Designing a nanobody against alkyltransferase-like protein 1

The target is alkyltransferase-like protein 1 from Ustilaginomycotina.

Target sequence: MDAEVFHARVYDLVRDIPSGKVTTYGQIAKLAGYPRHARMVGAALKYLQDTTVPWQRVVGSGGVISERGDGGEGAAHQANLLRSEGVEVVPAQSDRGRWRVHSFAAYAWGT

Starting nanobody, numbered sequentially rather than by an antibody scheme: QVQLVESGGGLVQAGGSLRLSCAASGYTPSIYVMGWFRQAPGKEREGVAAMFTDGDFTLYADSVKGRFTISRDKGKNTVYLQMDSLKPEDTATYYCAADYDDEGGRDYEQWGQGTQVTVSS

The two are predicted to dock like this:
Amino acid sequence: MDAEVFHARVYDLVRDIPSGKVTTYGQIAKLAGYPRHARMVGAALKYLQDTTVPWQRVVGSGGVISERGDGGEGAAHQANLLRSEGVEVVPAQSDRGRWRVHSFAAYAWGT
Amino acid sequence: QVQLVESGGGLVQAGGSLRLSCAASGYTPSIYVMGWFRQAPGKEREGVAAMFTDGDFTLYADSVKGRFTISRDKGKNTVYLQMDSLKPEDTATYYCAADYDDEGGRDYEQWGQGTQVTVSS
Repeated sequence: MDAEVFHARVYDLVRDIPSGKVTTYGQIAKLAGYPRHARMVGAALKYLQDTTVPWQRVVGSGGVISERGDGGEGAAHQANLLRSEGVEVVPAQSDRGRWRVHSFAAYAWGT
Repeated sequence: QVQLVESGGGLVQAGGSLRLSCAASGYTPSIYVMGWFRQAPGKEREGVAAMFTDGDFTLYADSVKGRFTISRDKGKNTVYLQMDSLKPEDTATYYCAADYDDEGGRDYEQWGQGTQVTVSS
């Protein structure tokens, strides 16, 4: 797999997500042609963030906003960005995250 | 729990080179990606380079392409960042990070404590 092609494809797909909509890491991986590579999508957005890429619009399965190793600051930032776009984000008590997109299907893009 | 230890930072003149190392130790089930971030004072932490263990797939920030090379020791959970043609703008604390999963499919993230790189003009 060509790293530059995969990275560029992921970022192009994420740029296509409209404001007020979300999708999952798995859906981006599927659209990129690598359906088993959801974790690589997550890492591409985490390790090399481009300020022109609306990374906040990509969330975990079921709308979960994943924890990060920064004491929750990044997850809270993502939640706030989504709220400013009109996406309802609520508390989640789960091992995967503190925040979740409410009624994920209502905001889903790319299906 | 995975522990990450960075080394190789220091003071270097512009145009010089440094080689950073990050060794993962402890119980290390399936490390999926290891990589480098950096943070200069007053700036947000930014990604520099990452290496995915599947196929040695690599990512680089545009600002370091052609100057930095990430590599790994396949027999160890160690990644290296060869930094050539260093510029004062590369001055930052460099952090190693690793993502891994367990048998339950849960993702885990670990960070090193950072190593200082200072590039003098």

All structures and binding outcomes here are computational predictions, unconfirmed by measurement.

1. Would L59Y, in the binder's CDR2, improve on the starting design? Result: No, it is a predicted setback. Leu59 only grazes the target's Ala44 and Leu48, and with tyrosine there the binder cannot be placed reliably. The larger, more polar ring may not fit this margin of the interface. The starting design remains the incumbent, the best design so far.

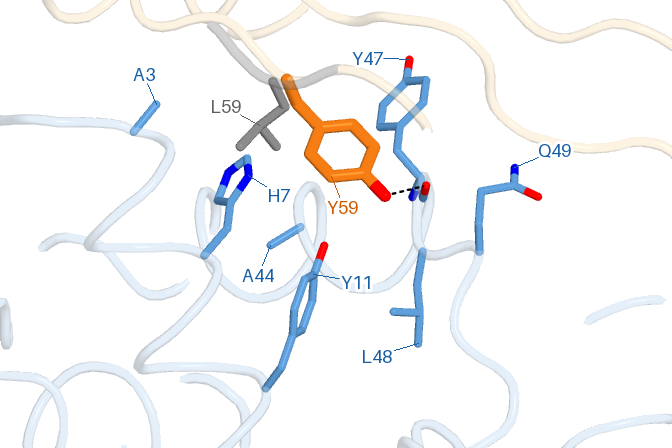
L59Y, with the old side chain in gray, the new one in orange, and target residues including Ala44, Tyr47 and Leu48 in blue. Only one of the repeated predictions is pictured each time, with dashes for its possible hydrogen bonds; some don't hold up in repeat predictions, and the text doesn't count them.

2. Following D99I in CDR3, how does the binder compare with the incumbent? Result: It is predicted to bind worse. Asp99 forms a salt bridge with the target's Lys46 and a hydrogen bond to its Tyr47. Isoleucine's hydrocarbon side chain can do neither, which may be why no dependable binding arrangement emerges. Asp99 stays.

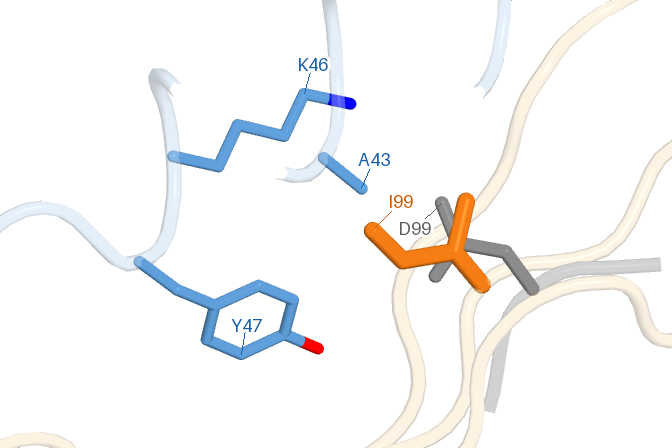
D99I beside the target's Ala43, Lys46 and Tyr47.

3. With A97F in CDR3, does the binder become less sticky toward the target? Result: Yes, it is expected to be less sticky. Ala97 rests against target Tyr47 and hydrogen-bonds to it through the backbone. The variant's placement is uncertain, but a phenyl ring plausibly crowds the space that this tyrosine occupies. The change is dropped.

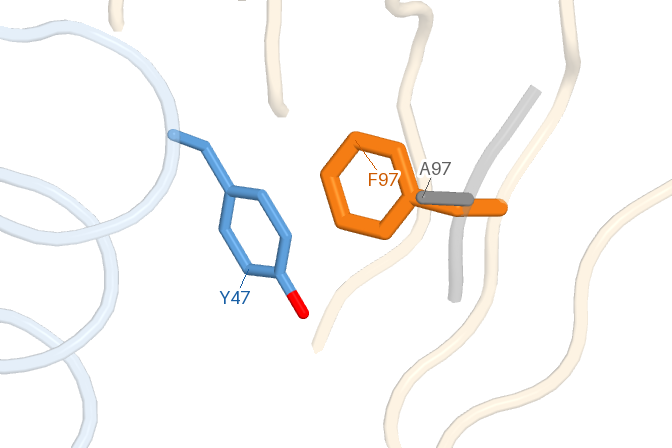
A97F beside the target's Tyr47.

4. Would swapping the incumbent for the CDR2 variant F52I improve binding? Result: No, the prediction is a setback. Phe52 lies against Met40 and Ala43 on a target helix, whereas the isoleucine variant finds no convincing fit. A flat aromatic ring probably covers this nonpolar patch better than a shorter, branched chain. Phe52 is retained.

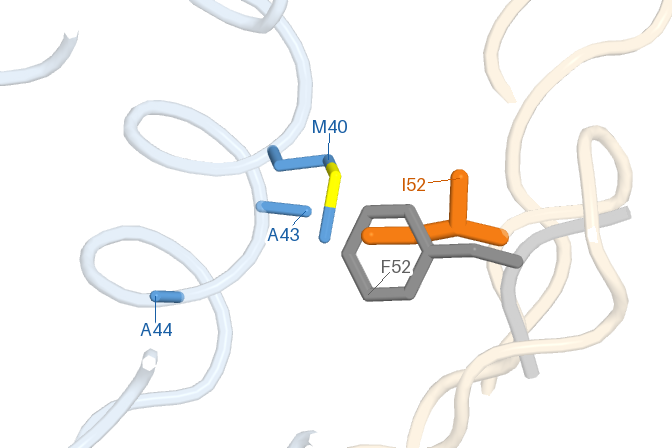
F52I with the target's Met40, Ala43 and Ala44.

5. Following R106K in CDR3, how does binding compare with the incumbent's? Result: It is predicted to be better. Arg106 only brushes target Asp95, and Lys106, also positive, makes no lasting target contact. Elsewhere, binder Tyr32 gains packing against target Ala43. The benefit may be indirect, since the contacts at position 106 do not explain it. The R106K variant becomes the incumbent.

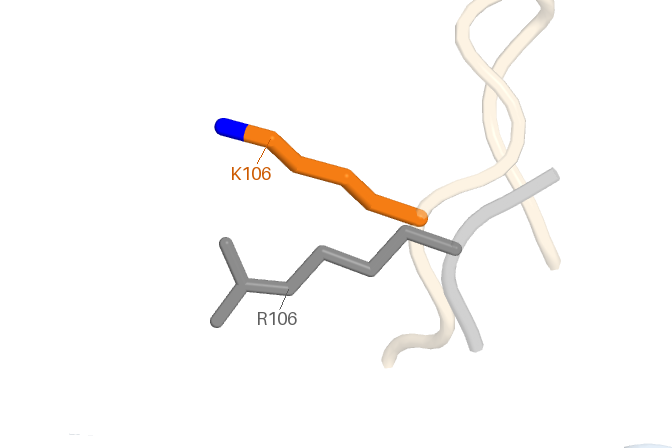
R106K, with the old binder laid onto the new pose and no target residue near enough to draw.

6. With F57W in CDR2, does the binder lose some of its grip? Result: Yes, its predicted grip is weaker. Phe57 contacts the target's Ala3, Glu4 and His7; tryptophan trades Glu4 for Met40. New hydrogen bonds join the binder's Gly47 backbone to target Gln49, and binder Trp111 to the target's Arg68 backbone. However, binder Tyr32 leaves target Ala43, and binder Ala97 loses its packing and hydrogen bond with target Tyr47. The bigger ring seems to disturb the fit well beyond its own site, and is not kept.

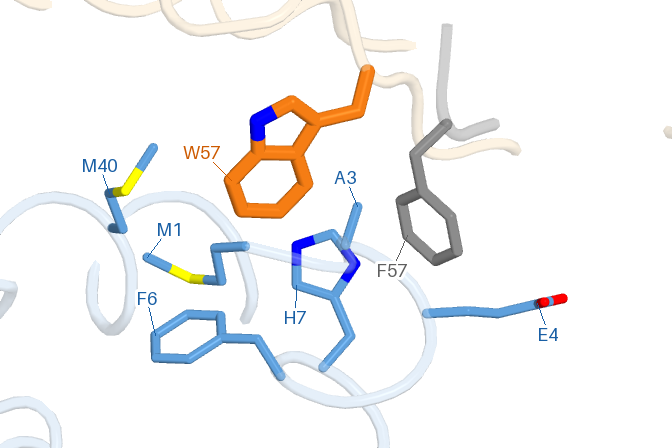
F57W among the target's Ala3, Glu4, His7 and Met40.

7. Would adopting Y32F in CDR1 improve the binder? Result: No, it is predicted to be a lateral change. Both rings lie against the target's Arg39 and Met40, although phenylalanine misses Ala43. The backbone hydrogen bond from binder Ala98 to target Tyr47 also disappears. The even outcome suggests that the ring matters more here than its hydroxyl. The incumbent keeps Tyr32.

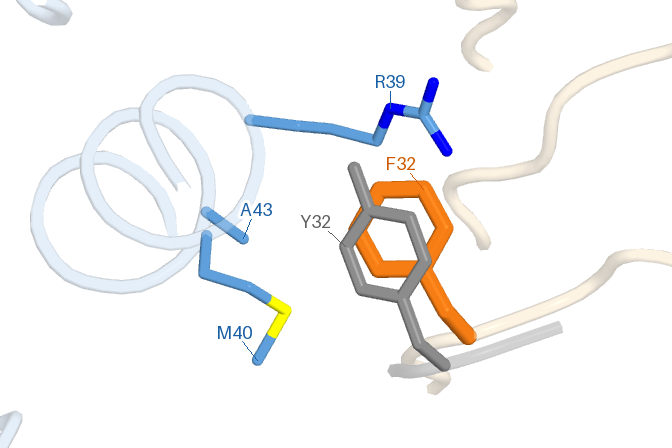
Y32F with the target's Arg39, Met40 and Ala43.

8. After A50L in CDR2, how does the binder compare with the incumbent? Result: It is predicted to bind far worse. Ala50 sits directly against target Tyr47, and the leucine variant yields no trustworthy complex. As at binder position 97, a methyl group apparently leaves room for the tyrosine that a larger side chain takes away. Ala50 stays.

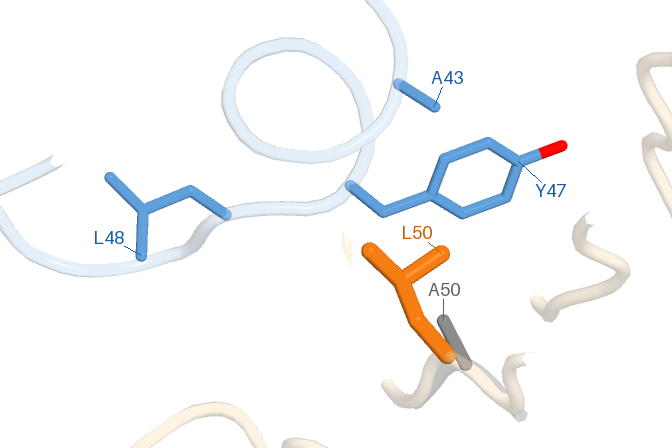
A50L, with the variant laid onto the earlier design's pose near the target's Ala43, Tyr47 and Leu48.

9. With A98V in CDR3, does the binder become less sticky? Result: Yes, less sticky according to the prediction. Ala98 hydrogen-bonds to target Tyr47 through its backbone. Valine has the same backbone groups, but branching so close to the main chain could displace them. This is tentative, because the variant's position on the target is unresolved. The change is set aside.

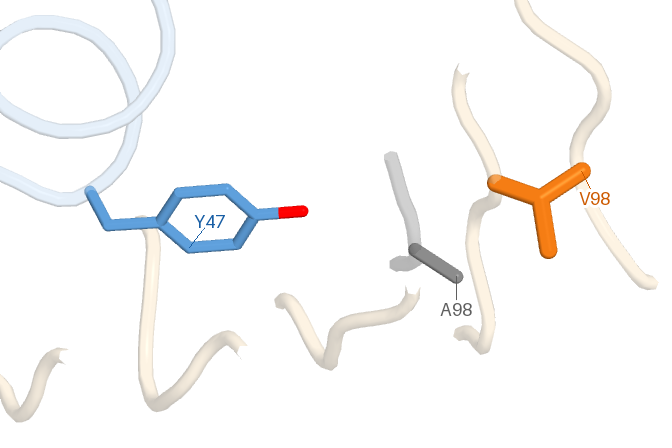
A98V next to the target's Tyr47.

10. Would replacing the incumbent with the CDR3 variant E109K be an improvement? Result: No, it is a large predicted setback. Glu109 lies against the target's Lys46 and Arg68, forming a salt bridge with Lys46 and a hydrogen bond to the Gly69 backbone. The lysine variant has no well-defined binding mode. Putting a positive charge beside two positive target residues probably causes repulsion. The incumbent stands.

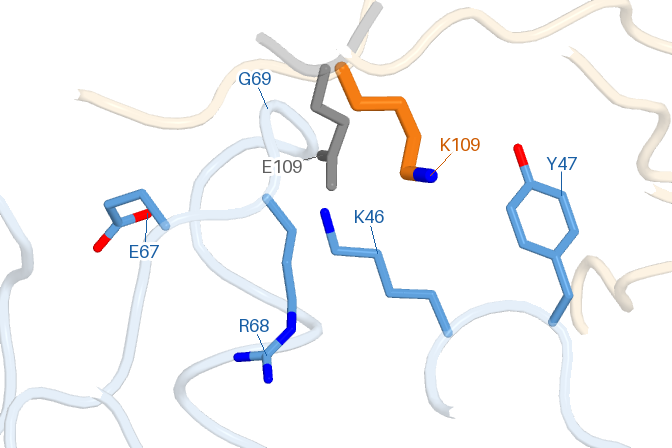
E109K with the target's Lys46, Arg68 and Gly69.

11. Following G35N in CDR1, how does the binder fare against the incumbent? Result: Its computed binding is far worse. Gly35 is only just in reach of target Tyr47, and with asparagine the binder cannot be positioned with any certainty. Glycine's value may be the space it leaves, so a faint contact need not signal room to grow. Gly35 is retained.

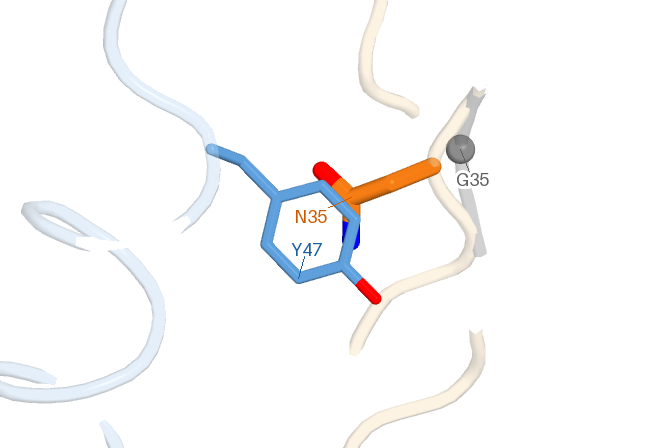
G35N, with the variant laid onto the earlier design's pose beside the target's Tyr47.

12. With E109M in CDR3, does the binder become less sticky? Result: No, it is predicted to become far stickier. Methionine gives up glutamate's salt bridge to target Lys46 and hydrogen bond to target Gly69, yet still lies along the target's Lys46 and Arg68 and now reaches Tyr47. Binder Trp111 also gains a hydrogen bond to the Arg68 backbone. Lysine and arginine have long hydrocarbon stems, and a flexible, uncharged chain against these and the tyrosine ring may be worth more than the lost polar bonds. E109M joins R106K in the incumbent.

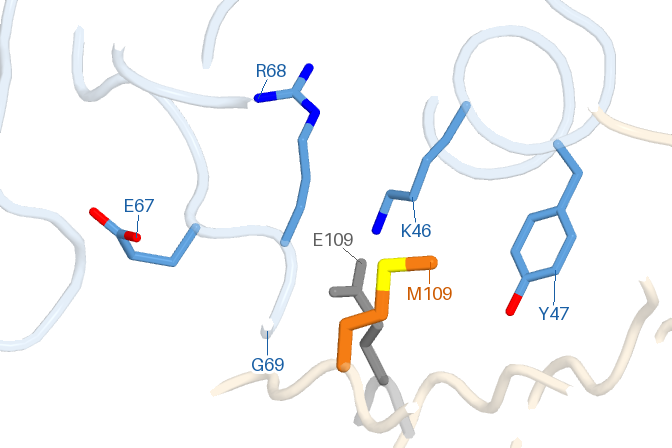
E109M with the target's Lys46, Tyr47, Arg68 and Gly69.

13. Would F52L in CDR2 improve on this incumbent? Result: No, it is a modelled setback. Phe52 covers the target's Met40 and Ala43, while leucine reaches only Met40. Binder Leu59 picks up Ala43, apparently without making up the difference. Together with F52I, this suggests that the site needs the breadth of a ring as well as nonpolar character. Phe52 stays.

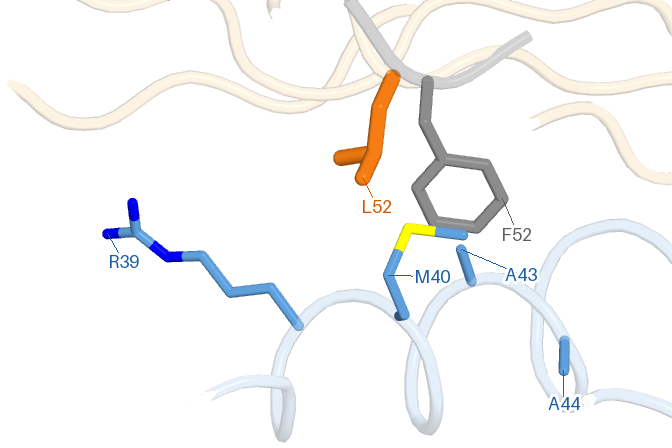
F52L near the target's Arg39, Met40, Ala43 and Ala44.

14. Following D101E in CDR3, how does binding compare with the incumbent's? Result: It is predicted to be comparable. Aspartate and glutamate each lean on target Arg39 and form a salt bridge with it. The flexible arginine can probably accommodate either length as long as the negative charge remains. The incumbent keeps Asp101.

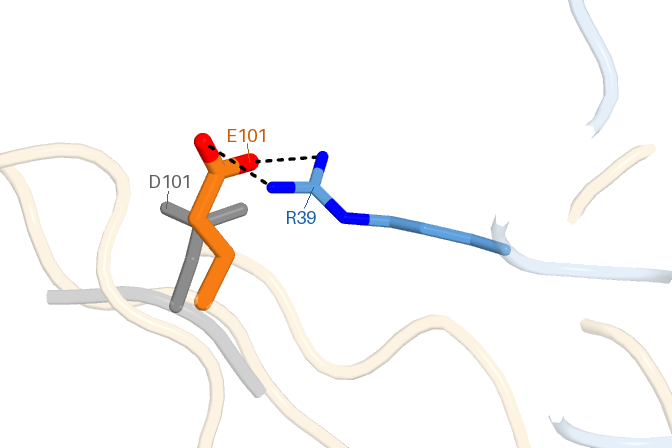
D101E beside the target's Arg39.

15. With L59I in CDR2, does the binder hold the target less tightly? Result: No, it is expected to hold more tightly. In the incumbent, Leu59 contacts the target's His7, Ala44 and Leu48. Isoleucine meets target Tyr47 instead, and the binder's framework Glu46 gains contact with target Qln49. Moving the branch point may improve the fit around Tyr47 without the bulk that tyrosine brought in step 1. L59I is carried forward with R106K and E109M.

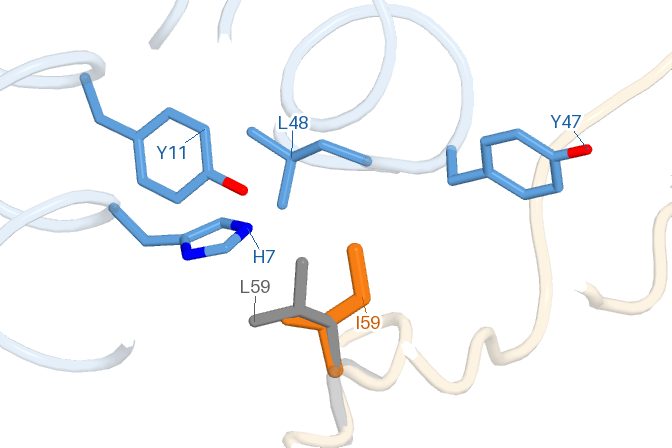
L59I, with the old binder laid onto the new pose among the target's His7, Tyr11, Tyr47 and Leu48.

16. Would swapping the incumbent for the CDR2 variant G55F improve binding? Result: No, the predicted setback is large. Gly55 has no persistent target contact. Phenylalanine reaches target Met40, while binder Phe52 gains target Arg39 and binder Phe57 gains target Phe6 and Met40. In exchange, the binder's Tyr32 and Phe52 lose the target's Met40 and His7, respectively, and the salt bridge from binder Arg45 to target Asp70 breaks. The added ring appears to displace interactions more useful than those it creates. Gly55 remains.

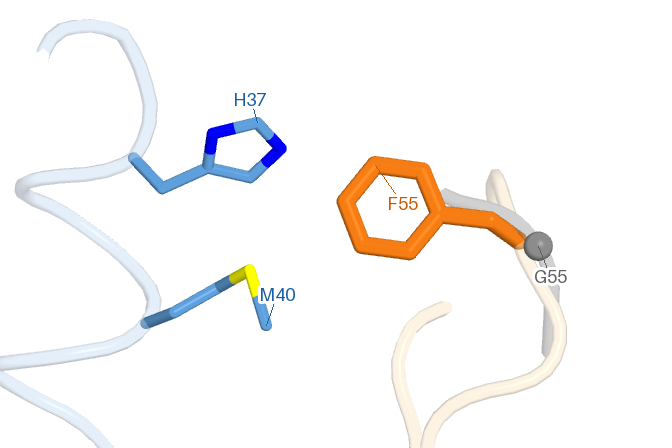
G55F, with the old binder laid onto the new pose near the target's His37 and Met40.

17. Following F52L, now alongside Ile59, how does the binder compare with the incumbent? Result: It is predicted to bind far worse. Here Phe52 spans the target's His7, Met40, Ala43 and Ala44. Leucine retains only Met40, and the binder shifts on the target. Binder Val33 gains target Ala43, and binder Phe57 trades target Glu4 for Met1 and Met40. Binder Tyr32 loses Met40, and binder Arg45 loses its salt bridge to target Asp70. The penalty may exceed that in step 13 because the ring now supports more of the interface. The change is dropped.

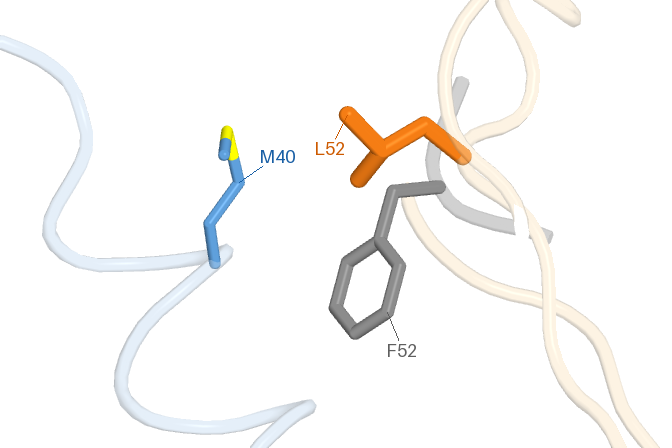
F52L, with the old binder laid onto the new pose beside the target's Met40.

18. With F57L in CDR2, does the binder become less sticky? Result: Yes, it is predicted to be far less sticky. Leucine leaves the target's Ala3, Glu4 and His7, where Phe57 rests, for Met1 and Met40. Binder Val33 gains target Ala43, but the binder's Tyr32 and Phe52 lose the target's Met40 and Ala44, respectively, and binder Ala98 loses its hydrogen bond to target Tyr47. Since tryptophan also fares worse, phenylalanine's particular size and shape seem to suit this helix. The incumbent is unchanged.

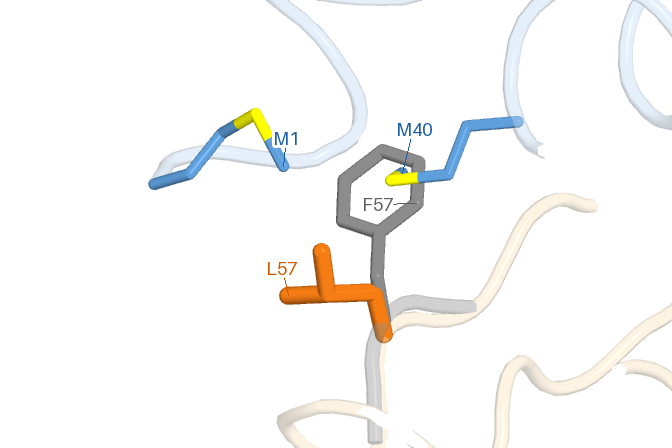
F57L, with the old binder laid onto the new pose near the target's Met1 and Met40.

The best design combines L59I, R106K and E109M. It is predicted to bind far better than the starting nanobody, and its interface is modelled with confidence.

Final sequence: QVQLVESGGGLVQAGGSLRLSCAASGYTPSIYVMGWFRQAPGKEREGVAAMFTDGDFTIYADSVKGRFTISRDKGKNTVYLQMDSLKPEDTATYYCAADYDDEGGKDYMQWGQGTQVTVSS

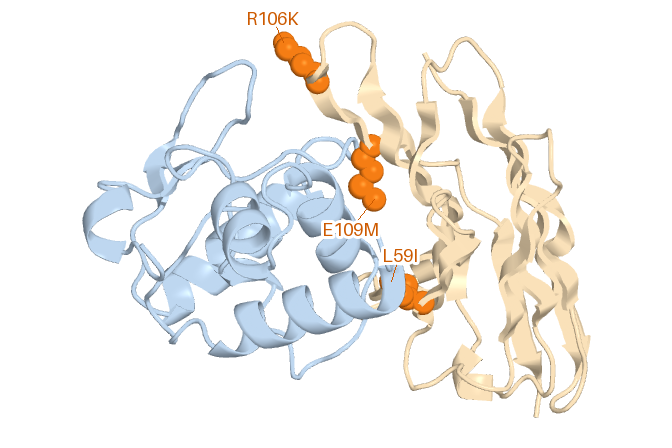
The whole final complex, with the target in pale blue, the binder in pale orange and the side chains that differ from the start as orange spheres.

The predictions favor a binder that surrounds the target's Tyr47 without crowding it. The binder's Val33, Phe37, Ile59 and Met109 supply nonpolar packing, while Asp99 and the Ala98 backbone supply hydrogen bonds. Binder positions 35, 50, 97 and 98 do best left small, as each enlargement tried is predicted to weaken binding.

For the target's positive residues, the predictions favor binder Asp99 opposite Lys46 and either acidic side chain at 101 opposite Arg39. Binder Asp107 also pairs with Arg39, though it is never varied. At binder position 109, uncharged methionine is preferred even to a salt-bridging glutamate. Lysine is preferred to arginine at 106, for no clear structural reason.

Against the target's helices, the modelled preference is for phenylalanine at binder positions 52 and 57, with tyrosine or phenylalanine at 32. The predictions argue against aliphatic replacements at 52 or 57, tryptophan at 57, added rings at 55 or 59, and a positive charge at 109.